Engineer: How does a nanobody grip a surface where acidic, basic and amide side chains, all comfortable in water, leave little that is hydrophobic? That is the problem at this site on the major sperm protein of Trichuris.

The target is: MAAQDEVKTQPDKRFSFNAPYSKDQVYAIRLTDDGPKPVMWTIQSTAPDRIKFSAENGYLPPTESTNVTVTLNPFEFKDGLNDRFNIEWINVPDDGPKAFDMEYMQKCDVIKKKVITIHYNL

The starting nanobody is: QVQLVESGGGLVQPGGSLRLSCAASGITLSGNTVGWYRQAPGKQRELVARSPDPSFIIYADSVKGRFTISRDNDKSTVYLQMNSLKPEDTAVYYCNIVKWIDGGTTGINSWGQGTQVTVSS

Predicted starting complex, target first:
């Protein structure tokens, strides 16, 4: 039938950082596999020089969750930034790998994506 | 029915340059992820460059500063400019495009047939 979003996130659509931007800020995003199959996932941001993740990829069995720490390093804030996280994943079949495998993920015909926009509060 | 055709490979001496092209049909490039991968004999296919959009580019460490991915949306063509080529860059180079559908949440991978690059000392 129609594809569904197997990976749910908290927060769902918008991730916020807060002024001032002179010190590290540490937050988390929670990823949950809400589908019937395991997933392999990756996470990336448009600002890798200042946004760091505790894990950039992983493997989630059905119903399981993981927290990914998100660290924003100090930077000179300027208005007009258009940053986001891209979370990508594939469903792993029953006879597939039991751990994250980048080459396997690259060869899959179908990949899923979720975009979370970043808001910089003033 | 996305089709990807690579060209621009060939034999070049170390230190030389090549520009690879990937002509895409059946797809617009805007909004889609483009990339280049390579595979040397007896090795696994490895990332060279990947670009979800023009402001978001990832390079393998081994090619940073020497290779540049770009795209021309009007010509539906993806490029890889390869400078300061080394013998270890010898490989078949594959174009990759992910076509995002369903409002950008589902991607369909497409691959080209590859073009041989040989850097001969």
């Amino acid at each position: 039938m129609a594809a569904q979003d197997e990976v749910k996130t908290q927060p769902d659509k918008r991730f916020s950082f807060n002024a001032p931007y002179s010190k590290d800020q540490v937050y988390a995003i929670r990823l949950t596999d809400d589908g019937p199959k395991p997933v392999m996932w990756t996470i990336q941001s448009t600002a890798p020089d200042r946004i760091k993740f505790s894990a950039e990829n992983g493997y989630l069995p059905p119903t399981e969750s993981t927290n990914v720490t998100v660290t924003l390093n100090p930077f000179e804030f300027k208005d007009g930034l258009n940053d986001r996280f891209n979370i990508e994943w594939i469903n792993v079949p029953d006879d597939g790998p039991k751990a994250f495998d980048m080459e396997y993920m690259q060869k899959c015909d179908v990949i899923k994506k979720k975009v979370i926009t970043i808001h910089y509060n003033l | 029915q996305v089709q990807l055709v690579e060209s621009g490979g060939g034999l070049v001496q170390p230190g030389g340059s090549l520009r690879l092209s990937c002509a895409a049909s059946g797809i617009t490039l805007s909004g889609n992820t483009v990339g280049w991968y390579r595979q040397a004999p007896g090795k696994q296919r490895e990332l060279v460059a990947r670009s979800p959009d023009p402001s978001f580019i990832i390079y393998a460490d081994s090619v940073k500063g020497r290779f540049t991915i770009s795209r021309d949306n009007d010509k539906s063509t993806v490029y890889l400019q390869m400078n300061s080529l080394k013998p270890e860059d010898t490989a078949v180079y594959y174009c990759n495009i992910v076509k995002w559908i369903d409002g950008g949440t589902t991607g369909i991978n497409s691959w080209g047939q590859g073009t041989q690059v040989t850097v001969s000392s």

Analyst: Every structure and binding effect here is computed rather than measured. Numbering runs sequentially along each chain, not by an antibody scheme. In the binder's CDR2, Arg50 and Asp53 form salt bridges with target Glu88 and Arg84, while Phe56 lies over target Gln44 to Thr46. CDR3 pairs its backbone with target Asp109, Ile111 and Lys113.

Engineer: What does T105D do in CDR3?

Analyst: Binder Thr105 makes a backbone hydrogen bond with target Lys113. The substitution scores above the start and becomes the parent sequence, on which trials build. Asp105 keeps that bond, packs against the lysine and forms a salt bridge with it, which probably outweighs having target Asp5 nearby. Contacts also shift elsewhere, with binder Ser55 reaching target Arg84 and binder Val98 meeting target Ile111.

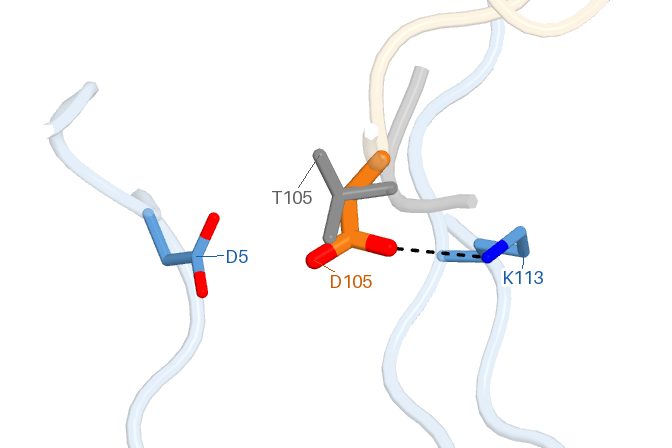
T105D beside target Asp5 and Lys113, with the old side chain gray, the new one orange and target residues blue. The close-ups each come from a single predicted structure, whose polar contacts are dashed; the text goes by what most predictions agree on, which may be fewer bonds.

Engineer: And R50N, at the CDR2 arginine paired with target Glu88?

Analyst: It scores far below the parent sequence and is dropped. No reliable binding pose emerges, suggesting that the interface depends on a salt bridge that short, neutral asparagine cannot supply.

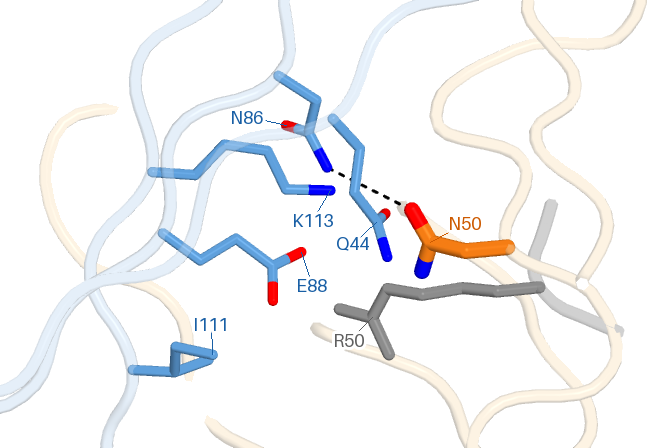
R50N with target Gln44, Asn86, Glu88, Ile111 and Lys113.

Engineer: D105E lengthens the acid that sits against target Lys113. How does it fare?

Analyst: It is computed to be unfavorable, so Asp105 stays. Glutamate retains the backbone bond but loses the packing and salt bridge. Its extra methylene probably puts the charge in the wrong place.

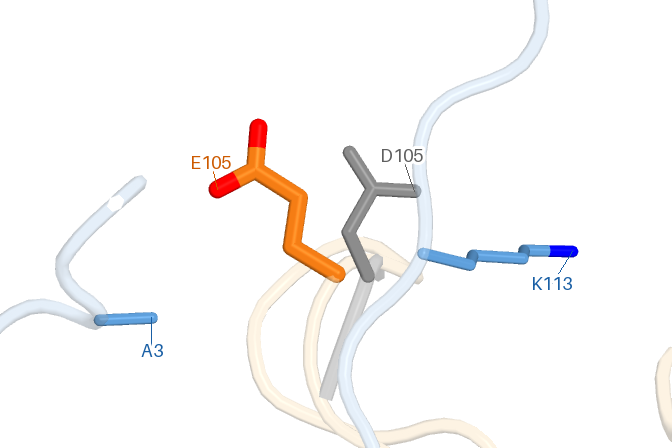
D105E with target Ala3 and Lys113.

Engineer: What about S55W, at the CDR2 serine hydrogen-bonded to target Arg84?

Analyst: That trial scores below the parent sequence and is set aside. Tryptophan gives up the bond and finds no lasting contact, so its large ring may be hard to accommodate here.

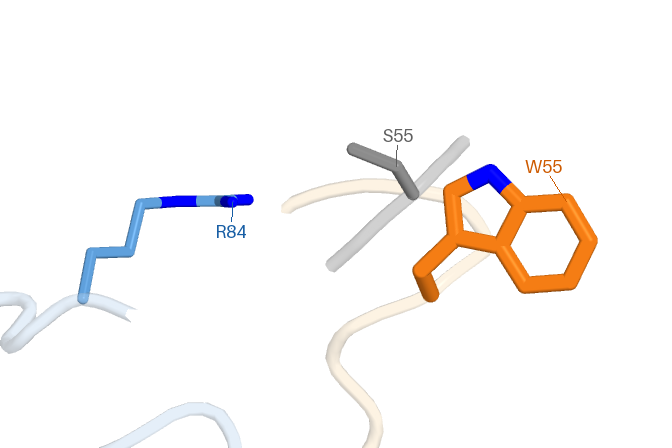
S55W beside target Arg84.

Engineer: Binder Asp53 pairs with that same arginine. What happens with D53E?

Analyst: The result is essentially unchanged, and Asp53 remains. Glutamate preserves the salt bridge, although binder Ser55 loses its hydrogen bond. This pairing apparently tolerates either length of acid.

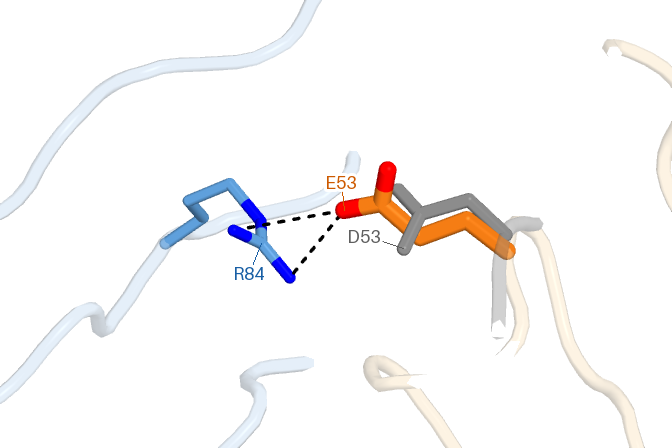
D53E beside target Arg84.

Engineer: And D53N, which turns the acid facing target Arg84 into an amide?

Analyst: It is computed to be strongly unfavorable and is discarded. The nanobody can no longer be placed with confidence. Since asparagine keeps roughly the shape while the tolerated glutamate keeps the charge, charge seems to be what matters.

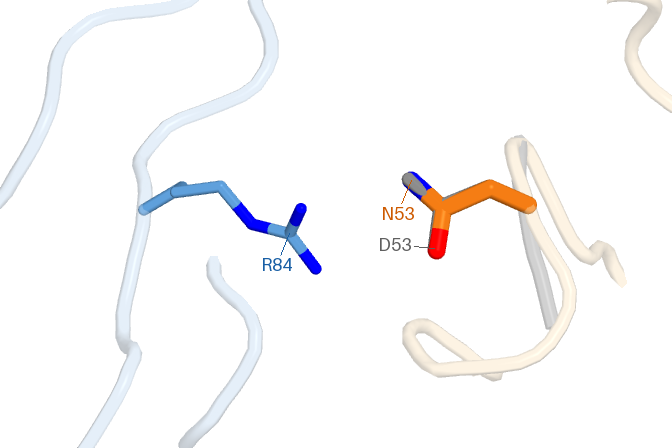
D53N overlaid on the parent sequence's pose, beside target Arg84.

Engineer: How does S55Q compare with serine and its bond to target Arg84?

Analyst: They score about level, so serine stays. Glutamine only grazes the arginine, which suggests that the serine's hydrogen bond contributes little.

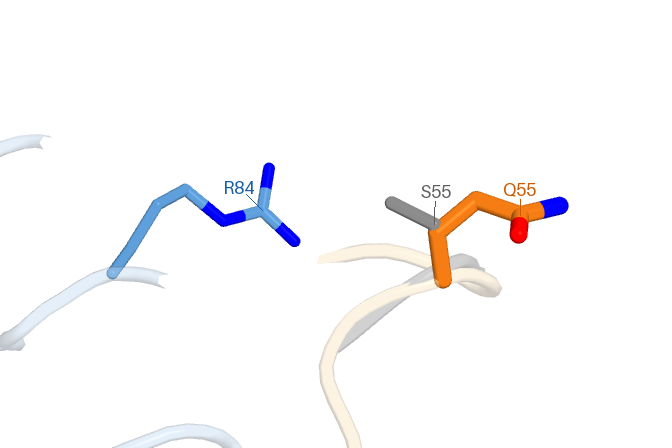
S55Q beside target Arg84.

Engineer: What does N109R change in CDR3?

Analyst: Binder Asn109 hydrogen-bonds to the backbone of target Cys108, and both packs against target Asp109 and pairs backbones with it. The substitution is computed to be favorable and joins the parent sequence. Arginine keeps those contacts and adds a hydrogen bond to the backbone of target Gln106, in a helix. Longer reach is the likely benefit, as no salt bridge to target Asp109 appears.

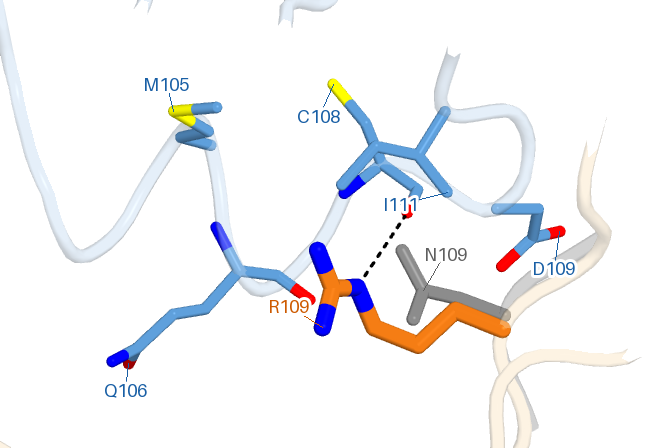
N109R with target Met105, Gln106, Cys108, Asp109 and Ile111.

Engineer: I58V trims a CDR2 residue resting on target Gln44. Does that matter?

Analyst: The score hardly moves, and Ile58 is retained. Valine still touches the glutamine, so the missing methyl group seems dispensable.

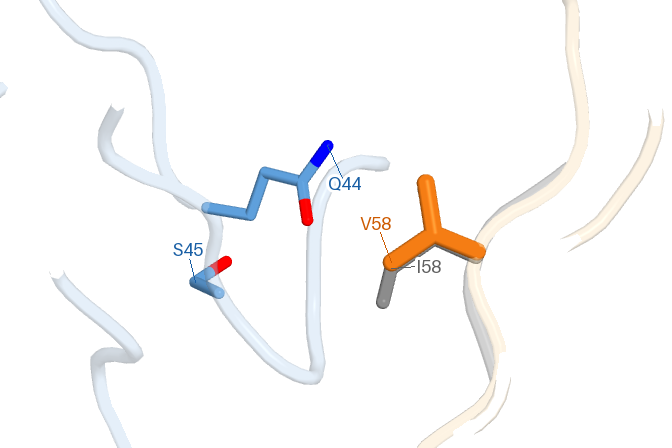
I58V with target Gln44 and Ser45.

Engineer: In CDR3, Trp100 spans target Ile111, Lys112 and Lys113. What comes of W100Y?

Analyst: It scores below the parent sequence, which keeps tryptophan. Tyrosine packs only against target Lys113, and binder Asp105 loses its salt bridge. The broader indole probably covers the strand better and may help position the lysine.

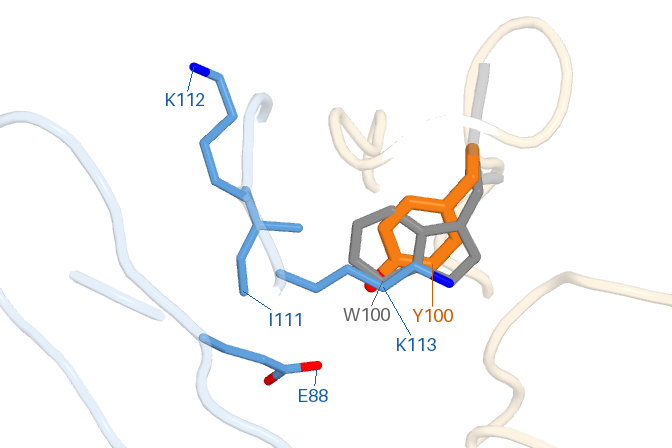
W100Y with target Glu88, Ile111, Lys112 and Lys113.

Engineer: What about F56A in CDR2?

Analyst: Binder Phe56 now lies across target Ser45, Thr46, Arg84 and Asn86. Alanine scores far below it and is rejected. Only the contact with target Thr46 survives, and binder Ser55, Trp100 and Asp105 also lose contacts, though binder Arg50 gains a hydrogen bond to target Gln44. The ring likely helps seat the whole interface.

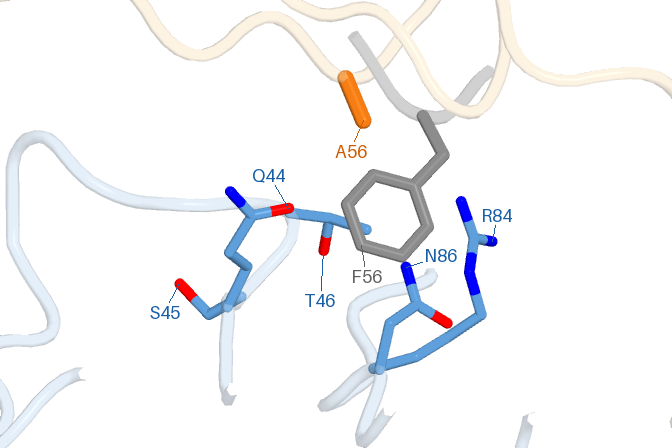
F56A with target Gln44, Ser45, Thr46, Arg84 and Asn86.

Engineer: And F56Y, adding a hydroxyl to the ring on that patch?

Analyst: This too is computed to be strongly unfavorable, leaving Phe56 in place. Tyrosine gains a hydrogen bond to target Asn86 but leaves target Ser45, while binder Val98, Trp100 and Asp105 lose packing. Accommodating the hydroxyl may shift the nanobody, costing more than the new bond returns.

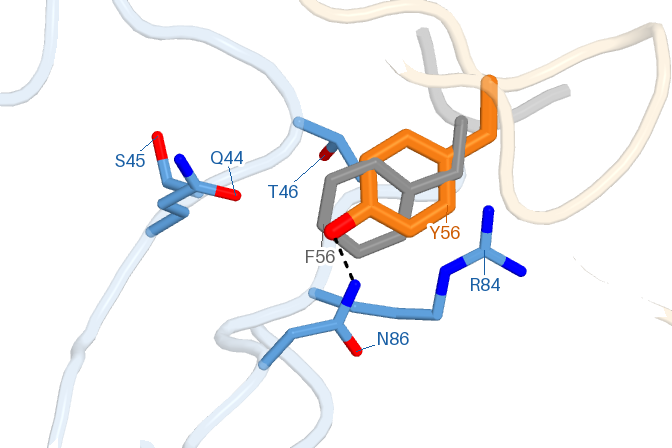
F56Y with target Gln44, Ser45, Thr46, Arg84 and Asn86.

Engineer: Pro52 in CDR2 just brushes target Asn86. How does P52L do?

Analyst: It scores above the parent sequence and is carried forward. Leucine packs against that asparagine, binder Phe56 extends to target Phe85, and the backbone of binder Ser55 bonds to target Arg84. Leucine probably fills spare room, and removing proline's constraint may also let the loop settle.

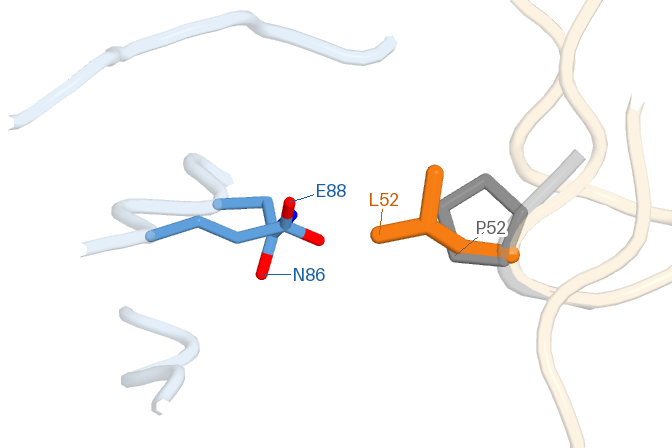
P52L with target Asn86 and Glu88.

Engineer: With Leu52 present, binder Ile58 still rests on target Gln44. What does I58V do now?

Analyst: Again it roughly ties, and isoleucine stays. Valine keeps the contact. Elsewhere, binder Phe56 reaches target Gln44 and the binder's own Gln44 bonds to target Glu103, while binder Ser55 loses its backbone bond, with no evident net effect.

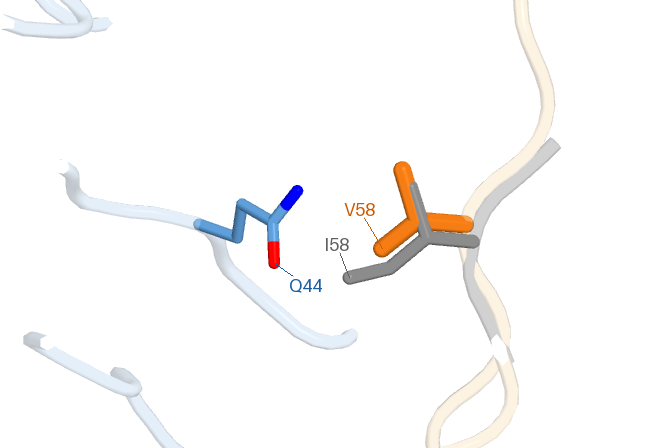
I58V beside target Gln44.

Engineer: T106E puts an acid where a CDR3 threonine leans on target Lys112. What follows?

Analyst: There is no appreciable change, so Thr106 remains. Glutamate packs against target Val110 and Lys112 without forming a salt bridge. Placing opposite charges near each other does not ensure that they pair.

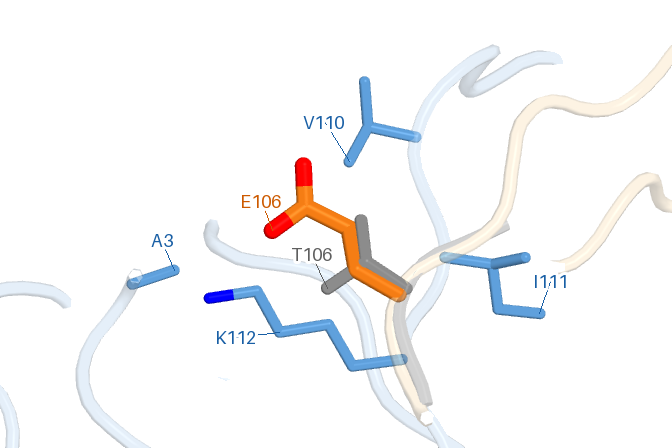
T106E with target Ala3, Val110, Ile111 and Lys112.

Engineer: Binder Ser55 now bonds to target Arg84 through both backbone and side chain. What about S55E?

Analyst: It comes out about even and is not adopted. Glutamate hydrogen-bonds to target Asn82 instead, apparently a neutral trade.

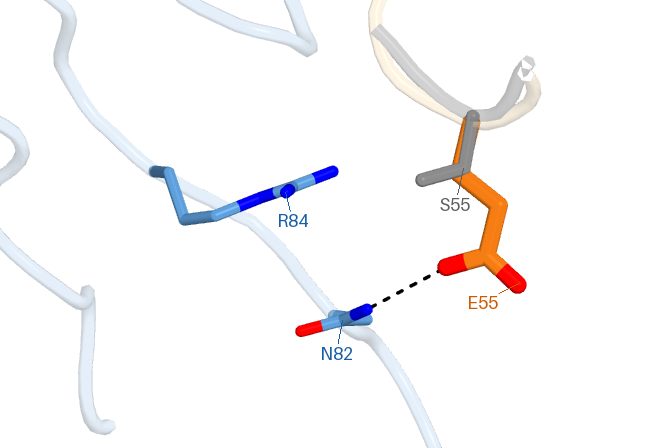
S55E with target Asn82 and Arg84.

Engineer: And S55G, removing the side chain that touches target Arg84?

Analyst: That also scores level with the parent sequence, which keeps serine. Glycine retains the backbone bond. With glutamine and glutamate tolerated too, tryptophan's penalty more plausibly reflects bulk than the lost hydroxyl.

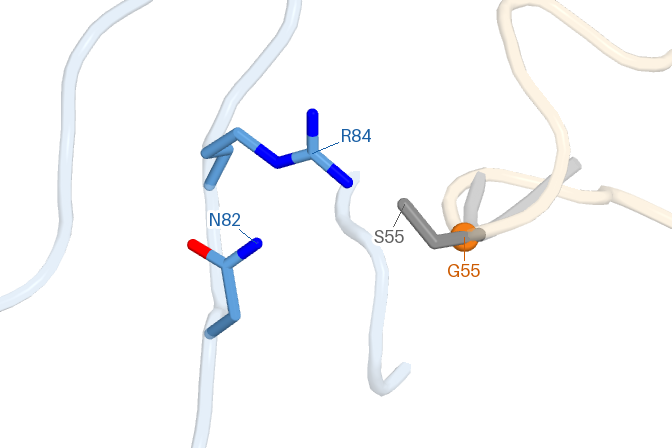
S55G with target Asn82 and Arg84.

Engineer: In CDR3, Val98 sits against target Ile111. How does V98M fare?

Analyst: It is computed to be unfavorable, so valine stays. Methionine still meets the isoleucine, as binder Arg109 now does, but binder Trp100 loses touch with target Lys112. The longer chain may crowd its neighbors, though the contacts do not settle the cause.

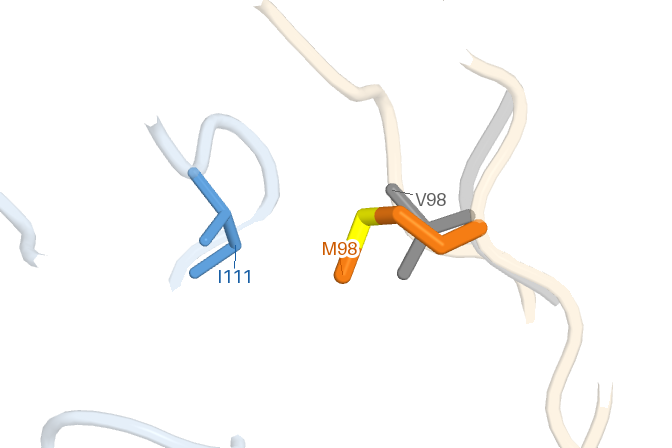
V98M beside target Ile111.

Engineer: Which design is best overall?

Analyst: T105D+N109R+P52L scores far above the start and has a confidently predicted interface. Its sequence is: QVQLVESGGGLVQPGGSLRLSCAASGITLSGNTVGWYRQAPGKQRELVARSLDPSFIIYADSVKGRFTISRDNDKSTVYLQMNSLKPEDTAVYYCNIVKWIDGGDTGIRSWGQGTQVTVSS

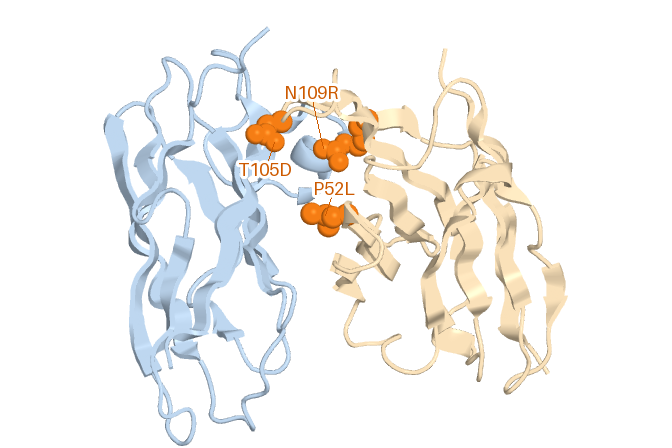
The whole final complex, with the target pale blue, the binder pale orange and the side chains of T105D+N109R+P52L as orange spheres.

Engineer: So what does this target want from a binder?

Analyst: The predictions favor matched charges in CDR2: Arg50 facing target Glu88, and aspartate or glutamate at binder position 53 facing target Arg84. Alongside them, they favor Phe56 across the patch around target Thr46 and Asn86, and Leu52 against that asparagine. Even this polar surface rewards well-fitted nonpolar side chains.

In CDR3, they favor backbone pairing along target Asp109 to Lys113, supported by compact Val98 and broad Trp100. Binder position 105 does best with a short acid for target Lys113, and position 109 with a long hydrogen-bond donor that reaches the backbone of target Gln106.

Binder positions 55, 58 and 106 offer some latitude. For predicted binding, avoid neutralizing the CDR2 salt bridges, shrinking either aromatic, adding a hydroxyl to Phe56, lengthening Val98 or Asp105, or placing a bulky ring at position 55.